Client: The target is a bacterial DUF951 domain-containing protein, with this sequence: MPVPFEVGDIVRLKKQHPCGSQEWEVLRIGADFRLKCLGCGHQVMMARKLVEKNTRGIRKQSDE

The starting antibody Fv, numbered sequentially along each chain, is: VH: EVKLEESGGGLVQPGGSMKLSCVASRFPITDMDINWVRQSPEKGLEWVAQIKSERDNYATHYAESVKGRFTISRDDSKSSVYLQMNNLRAEDTGIYYCTGPPTINWGQGTLVTVSA VL: DIVMTQAAPSVPVTPGESVSISCRSSKSVKRPKGWSELYWFLQRPGQSPQLLIYRGSLRHSGVPDRFSGSGSGTAFTLRISRVEAEDVGVYYCMQGLEYPYTFGAGTKLELK

Here is the predicted structure of the unmutated complex.
């Protein structure tokens, strides 16, 4: 079963950020997520439902 | 994708000063941490300095070998990062790259030669 | 300072072969609840370095999938499948966990 979102996950969102990246690091989870664009460092707050709707892939940390 | 271009390198005598510029285009640097990294045949790739974005209050960090002699700064309205280098030594010779965030994009480099 | 060691200064290769390049760090470069801050770059002759792999195993945009990164903590490997002539150059690892950020000495990939 897929693991829910965790801090540190790399999420790939449906739309590409203007910097060219689709990948965001999850810095905080809850009713709102804080996400950091891996291409430029921009941070946004996004409602949980929008994160769930727009996520097209999750990279989990494979090791400790 | 951001494009970084360095300039300001050249020949300088030991003890001299020089200021390097890194100009960004195609995407603003306002959220980016920007680094200077230098390369020489003797020491390879060596991180020199970093300036963080406004979110982190423009905090600066320096390699021990340059601390007190080099000052990194930025002007986001001009999409520019600078490296002021004072009291230059022969071991500061190399190609200087600006990189960000933090090392995804690299400029083409500018050559600094410190020689008597 | 974290010392990054690339034990092989050069690796000869024939096009079409696969090759692995190793990097070790003197202490763990893994964030407590996160990724290893380990990066791989390629510097082709006459060019500036370009990012291949970040955080140990994540390919940068546009990097062919024949490049893969693996490892954790203190030991990391870059694998290049089906080496092509354009892959010639020097490969560097870097840690970005602690200041000063530090690079390996590089491993030159050369055609036989």
């Amino acid at each position: 079963m897929p693991v829910p979102f965790e801090v540190g996950d790399i999420v790939r969102l449906k739309k590409q950020h203007p910097c060219g990246s689709q990948e965001w690091e999850v810095l905080r989870i809850g009713a709102d997520f804080r996400l950091k664009c891996l291409g430029c460092g921009h941070q946004v707050m996004m409602a949980r439902k929008l994160v769930e709707k727009n996520t097209r892939g999750i990279r989990k940390q494979s090791d400790e | 994708e951001v494009k970084l271009e360095e300039s300001g390198g050249g020949l300088v005598q030991p003890g001299g000063s020089m200021k390097l510029s890194c100009v960004a285009s195609r995407f603003p640097i306002t959220d980016m941490d920007i680094n200077w990294v230098r390369q020489s045949p003797e020491k390879g790739l060596e991180w020199v300095a970093q300036i963080k974005s406004e979110r982190d209050n423009y905090a600066t960090h320096y390699a021990e070998s340059v601390k007190g002699r080099f000052t990194i700064s930025r002007d986001d309205s001009k999409s520019s990062v600078y490296l002021q280098m004072n009291n230059l030594r022969a071991e500061d010779t190399g190609i200087y790259y600006c990189t960000g965030p933090p090392t995804i994009n690299w400029g083409q480099g500018t050559l600094v030669t410190v020689s008597a | 300072d974290i010392v990054m060691t690339q034990a092989a200064p050069s690796v000869p290769v024939t096009p079409g072969e696969s090759v692995s390049i190793s990097c070790r760090s003197s202490k763990s470069v893994k964030r407590p609840k996160g990724w290893s801050e380990l990066y791989w770059f390629l510097q082709r002759p006459g060019q500036s370095p370009q990012l291949l792999i970040y955080r140990g195993s994540l390919r940068h945009s546009g990097v062919p999938d024949r490049f893969s990164g693996s490892g954790s903590g203190t030991a990391f490997t870059l694998r290049i499948s089906r080496v092509e002539a354009e892959d010639v150059g020097v490969y560097y690892c870097m840690q970005g966990l602690e200041y000063p950020y530090t690079f390996g000495a590089g491993t030159k990939l050369e055609l036989k």

Consultant: The structures and binding outcomes here are all computed predictions, not assay measurements.

Client: The first candidate combines VH P102->N with VL R55->F and H60->L. How does it fare?

Consultant: Predicted binding is improved. In CDR-H3, VH N102 donates a hydrogen bond to the backbone of target L38, something proline cannot do. In CDR-L2, VL position 55 trades a salt bridge with target E25 for hydrophobic packing on I10, while VL L60 only grazes target E23. No single mutation can take the credit, and all three carry forward in the best design so far.

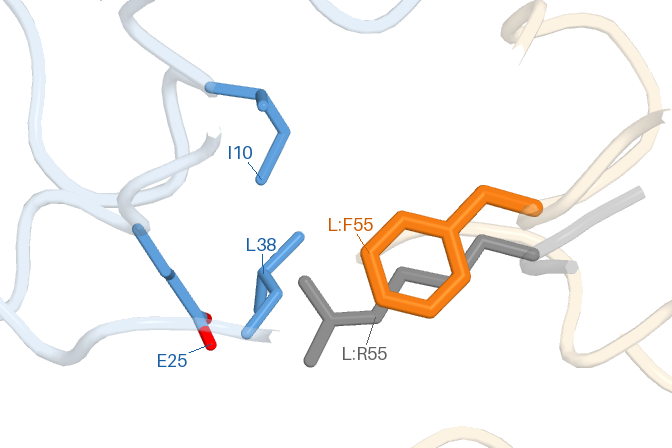
VL R55->F beside target I10, E25 and L38, with the old side chain gray, the new one orange and target residues blue. In every panel, a dashed line is a polar contact in that particular model; only those that persist from model to model count as bonds in the text.

Client: What about VH D31->K with VL L60->Q?

Consultant: That gives a large predicted loss. VH D31, in CDR-H1, hydrogen-bonds to target H42 and rests against G41 and H42; lysine keeps only the H42 packing. VL Q60 makes no lasting contact, and neighboring VL S61 loses its hydrogen bonds to target R12 and E23. Histidine may prefer an acidic partner to a basic one, but either mutation could be responsible.

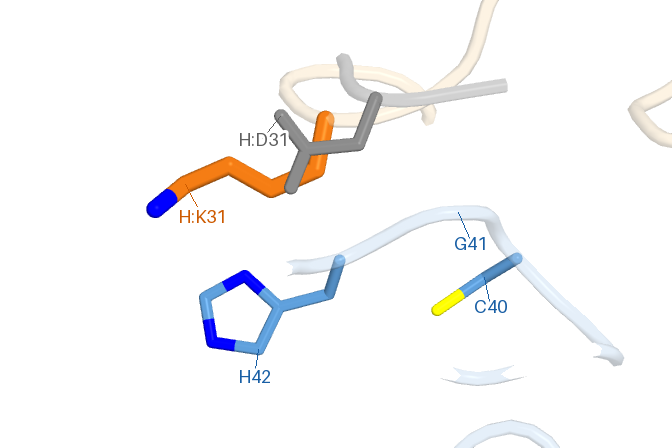
VH D31->K with target C40, G41 and H42.

Client: And VH P101->L with VL F55->Y and S61->Q?

Consultant: Predicted binding is much weaker, and the antibody cannot be placed reliably on the target. The original residues all make contacts: VH P101 with target G39 and C40, VL F55 with I10, and VL S61 with R12 and E23. Each replacement is larger, so crowding is possible, though there is no dependable structure to show it.

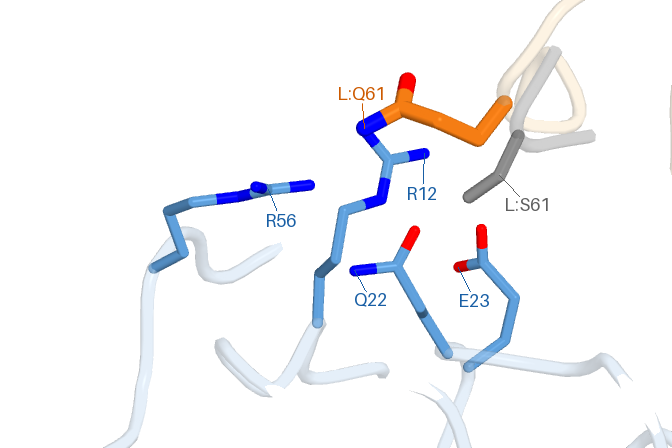
VL S61->Q laid onto the earlier design's pose, with target R12, Q22, E23 and R56.

Client: How does VH F27->W with VL S61->Y compare?

Consultant: Predicted binding is essentially unchanged, so neither is kept. In CDR-H1, tryptophan covers the same target patch as phenylalanine: H17, P18, C19 and C40. VL Y61 exchanges serine's hydrogen bonds for packing against target R12 and Q22. Both sites seem to accept a large aromatic, although opposing effects could be cancelling.

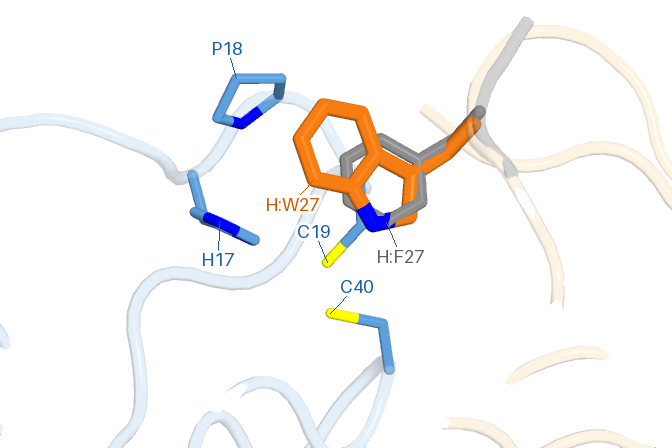
VH F27->W with target H17, P18, C19 and C40.

Client: Suppose we combine VH P101->N with VL K30->N and S61->H?

Consultant: The combination is computed to be strongly unfavorable, with no trustworthy binding arrangement. It replaces the proline lying against target G39 and C40, the CDR-L1 lysine lying against E64, and the serine bonded to R12 and E23. Both candidates that replace VH P101 fare badly, hinting that its rigid ring matters, but both also alter VL S61.

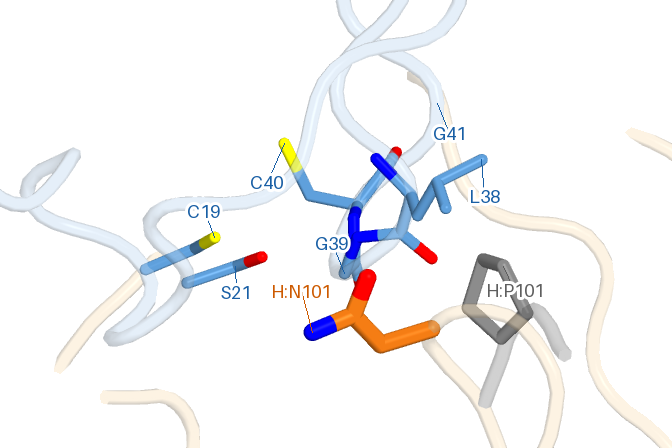
VH P101->N laid onto the earlier design's pose, with target C19, S21, L38, G39, C40 and G41.

Client: What does VL W35->N do alone?

Consultant: Predicted binding is reduced. This CDR-L1 tryptophan hydrogen-bonds to the backbone of target G8 and spreads across I10, R59, K60 and Q61. Asparagine preserves the bond but loses the packing, and the VL S61 hydrogen bonds disappear too. The broad ring surface appears to matter more than the bond to G8.

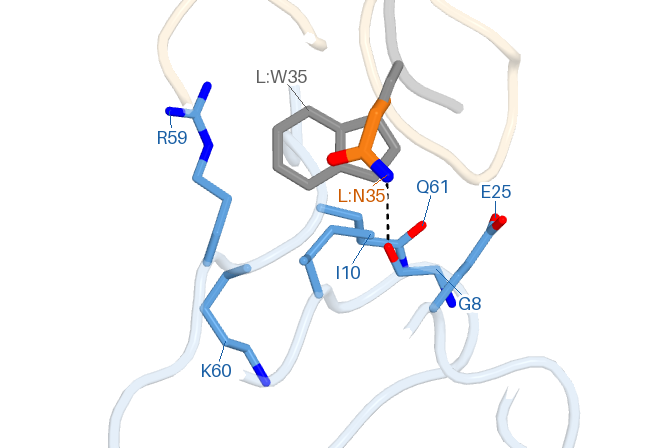
VL W35->N with target G8, I10, E25, R59, K60 and Q61.

Client: And VL R59->K?

Consultant: There is no appreciable predicted change, and the arginine stays. From CDR-L2 it only brushes target R12, E23 and R59. The lysine variant makes a backbone hydrogen bond with target R59, and VL G34 regains one with Q61, while VL S61 loses its bond to R12. Keeping the charge at a peripheral site seems merely to reshuffle contacts.

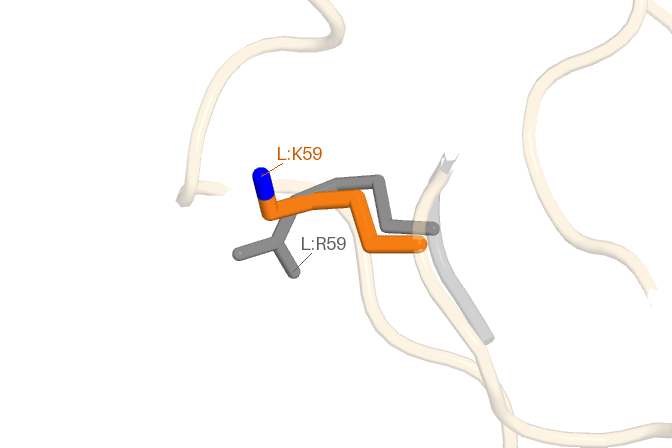
VL R59->K, with no target residue near enough to be drawn.

Client: What happens with VL W35->L?

Consultant: The predicted loss is large, and no convincing complex emerges. Leucine is hydrophobic, but it lacks both tryptophan's donor for target G8 and its flat face for I10 and R59 through Q61. Hydrophobicity alone is apparently insufficient here.

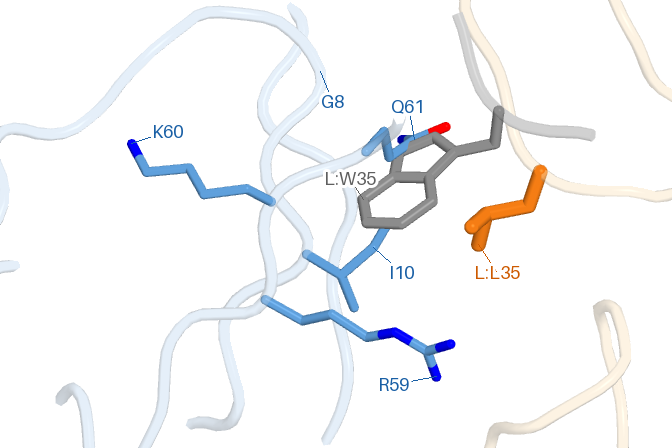
VL W35->L with target G8, I10, R59, K60 and Q61.

Client: How about VH T30->K with VL W35->F?

Consultant: Predicted binding stays about level, and neither mutation is adopted. VH position 30, in CDR-H1, has no persistent target contact either way. VL F35 gives up the hydrogen bond to target G8, yet still covers I10, R59, K60 and Q61 and also reaches E64. Alongside asparagine and leucine, this suggests that an aromatic ring is the important feature.

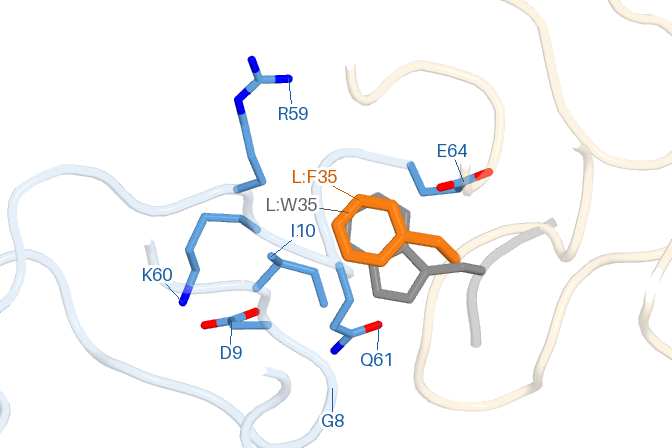
VL W35->F with target G8, D9, I10, R59, K60, Q61 and E64.

Client: What is the result of VH F27->P and D31->E with VL Y54->V?

Consultant: Predicted binding is sharply reduced, and the binding position becomes uncertain. The mutations remove the ring over target H17 through C19, lengthen the acid bonded to H42, and shrink a framework tyrosine that packs on E23 and L38 and hydrogen-bonds to E23 and R59. Proline could also distort CDR-H1, but the effects cannot be separated.

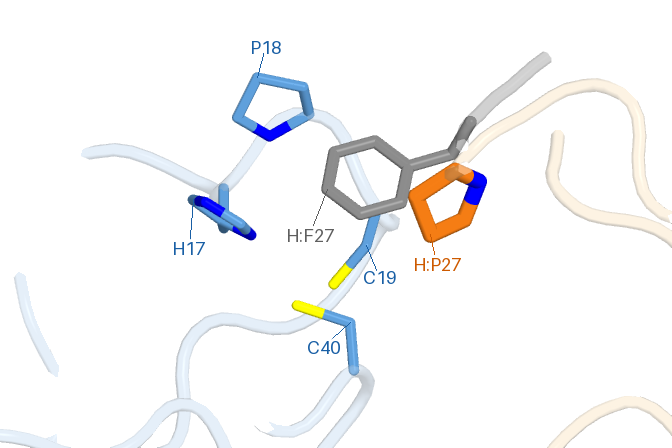
VH F27->P laid onto the earlier design's pose, with target H17, P18, C19 and C40.

Client: And VH R55->K by itself?

Consultant: It is computed to be neutral and is not kept. This CDR-H2 arginine packs against target Q43 but sits near the like charge of R34. Lysine leaves both and just skims G41. Lost packing may offset relieved repulsion, or the position may simply contribute little.

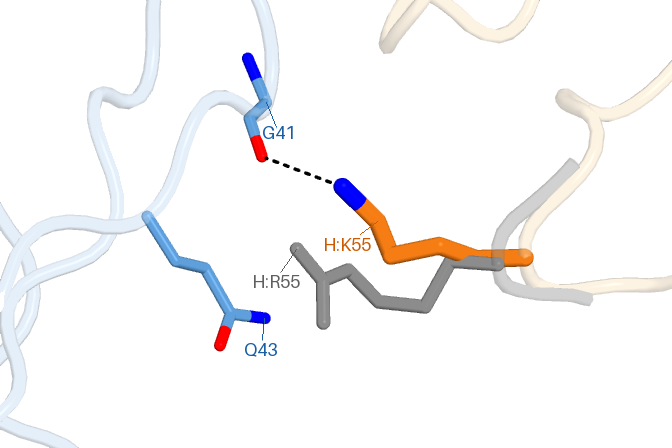
VH R55->K with target G41 and Q43.

Client: What comes of VH T103->F with VL S36->H?

Consultant: There is a predicted gain, and both join the best design so far. Neither position, in CDR-H3 and CDR-L1 respectively, holds a consistent target contact before or after. The added contact is elsewhere, between VL Y54 and target I10. The larger side chains might help shape their loops, but the contacts do not really explain the result.

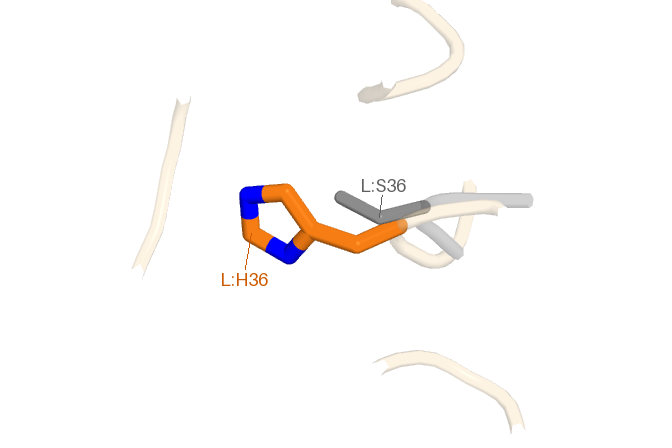
VL S36->H, with no target residue close enough to be drawn.

Client: On that background, what about VH D31->L and N102->R with VL G34->E?

Consultant: Predicted binding is far weaker, with no dependable placement on the target. Leucine cannot make aspartate's hydrogen bond to target H42, and arginine is much longer than the asparagine bonded to the L38 backbone. Glutamate adds bulk and charge where glycine lightly touches target Q61. Any of these could contribute.

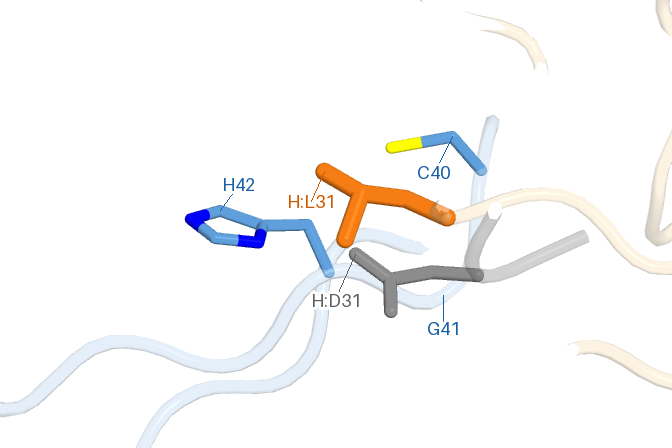
VH D31->L with target C40, G41 and H42.

Client: And VH F27->L and M32->F with VL Y54->R?

Consultant: This set is computed to be highly unfavorable, and its structure is unresolved. VH F27 and M32 both lie against target C40, with M32 also bonding to it backbone to backbone, so two neighboring contacts are reshaped at once. VL R54 introduces a charge where tyrosine meets hydrophobic target I10 and L38, as well as E23. The cause remains open.

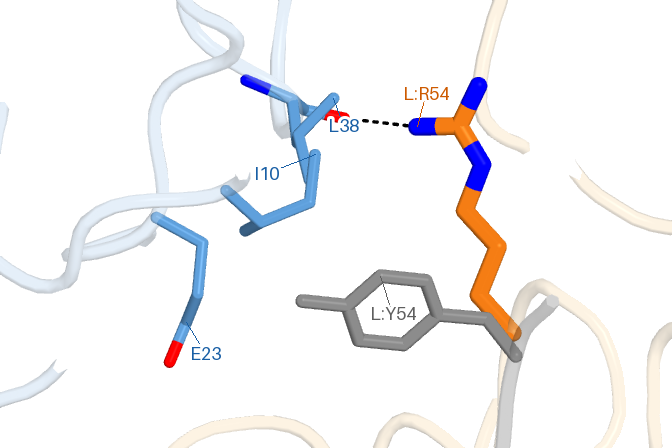
VL Y54->R with target I10, E23 and L38.

Client: What does VH F27->Q do alone?

Consultant: It causes a large predicted loss. Glutamine hydrogen-bonds to the backbone of target C19 and still touches C19 and C40, but it leaves H17 and P18. The backbone bond between VH M32 and target C40 also goes. A new polar contact seems a poor substitute for a ring covering this loop.

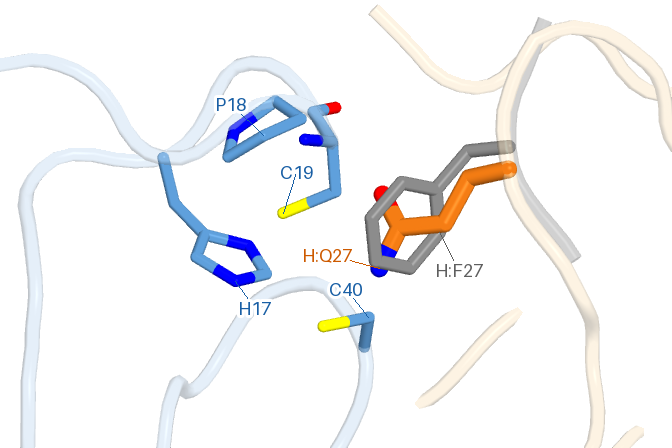
VH F27->Q with target H17, P18, C19 and C40.

Client: And VL Y54->L alone?

Consultant: Predicted binding is stronger, making this the best design so far. The framework tyrosine packs on target I10, E23 and L38 and hydrogen-bonds to E23, whereas leucine makes only faint contact with L38. Elsewhere, VL W35 now reaches target E64 and VL S57 hydrogen-bonds to target R59. The smaller side chain may let the nearby loops settle better. That need not extend to valine, which appears only in an unfavorable combination.

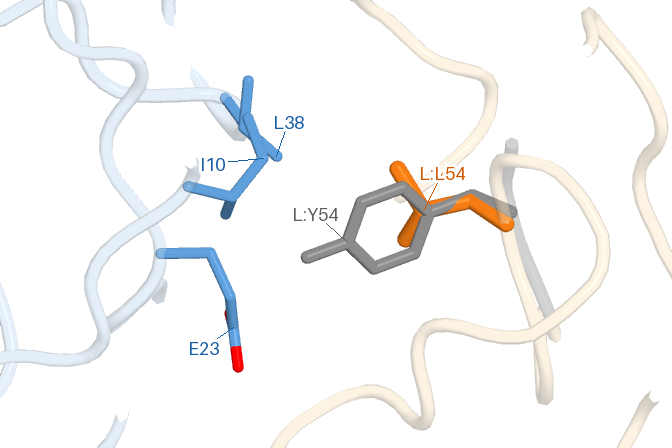
VL Y54->L with target I10, E23 and L38.

Client: How does VH F27->N with VL K33->H and G34->R compare?

Consultant: Predicted binding is greatly reduced. VH N27 retains only target C19 from phenylalanine's patch. In CDR-L1, VL position 33 grazes target Q61 either way, while VL R34 swaps glycine's backbone bond to Q61 for a salt bridge with E25. The lost ring is a plausible cause, given the glutamine result, though it is not isolated here.

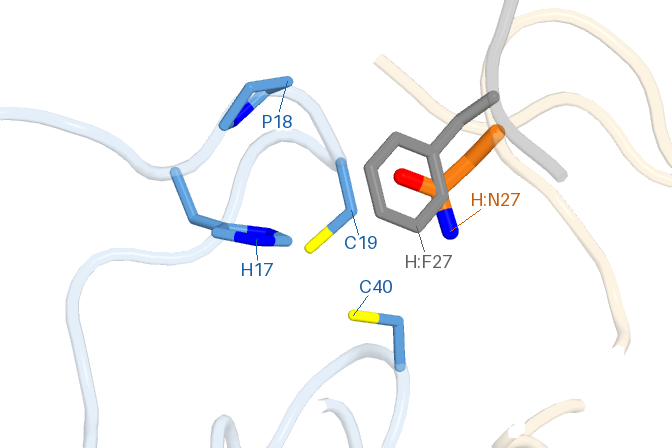
VH F27->N with target H17, P18, C19 and C40.

Client: Which design is best overall?

Consultant: The one carrying VH P102->N and T103->F with VL S36->H, Y54->L, R55->F and H60->L. Its predicted binding is much stronger than the starting antibody's, and its interface is modelled with confidence. Its sequence is: VH: EVKLEESGGGLVQPGGSMKLSCVASRFPITDMDINWVRQSPEKGLEWVAQIKSERDNYATHYAESVKGRFTISRDDSKSSVYLQMNNLRAEDTGIYYCTGPNFINWGQGTLVTVSA VL: DIVMTQAAPSVPVTPGESVSISCRSSKSVKRPKGWHELYWFLQRPGQSPQLLILFGSLRLSGVPDRFSGSGSGTAFTLRISRVEAEDVGVYYCMQGLEYPYTFGAGTKLELK

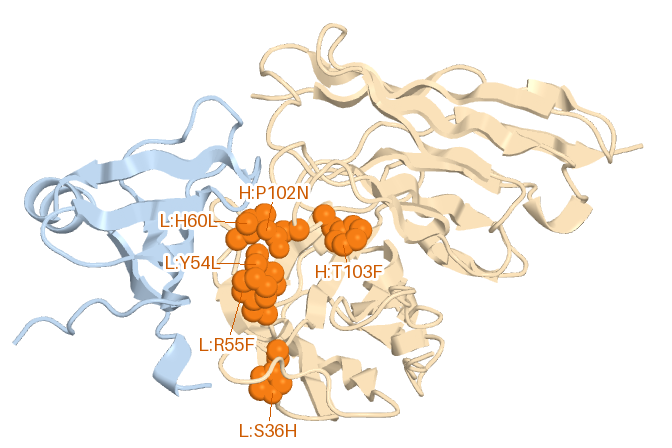
The whole final complex, with the target pale blue, the binder pale orange and side chains that differ from the start as orange spheres.

Client: What does this target want from a binder?

Consultant: The predictions favor an aromatic ring on each of two patches. VH position 27 covers target H17, P18, C19 and C40, with phenylalanine or apparently tryptophan. VL position 35 covers target I10 and R59 through Q61, with tryptophan or apparently phenylalanine.

Around them, the favored design grips the target's L38 to H42 stretch, with compact VH P101 on G39 and C40, VH N102 donating to the L38 backbone, VH M32 on C40, and acidic VH D31 bonded to H42. Hydrophobic VL F55 and L58 meet target I10, while polar VL H36, S57 and S61 bond to target E64, R59 and E23 respectively. Support for these choices is less direct, coming from combined mutations or contacts alone. At VL position 54, leucine is preferred to tyrosine.

The predictions argue against polar amides at either aromatic site and against leucine at VL position 35. They also suggest caution in replacing VH D31 or P101. An added hydrogen bond or salt bridge is not computed to rescue any candidate that gives up the aromatic packing.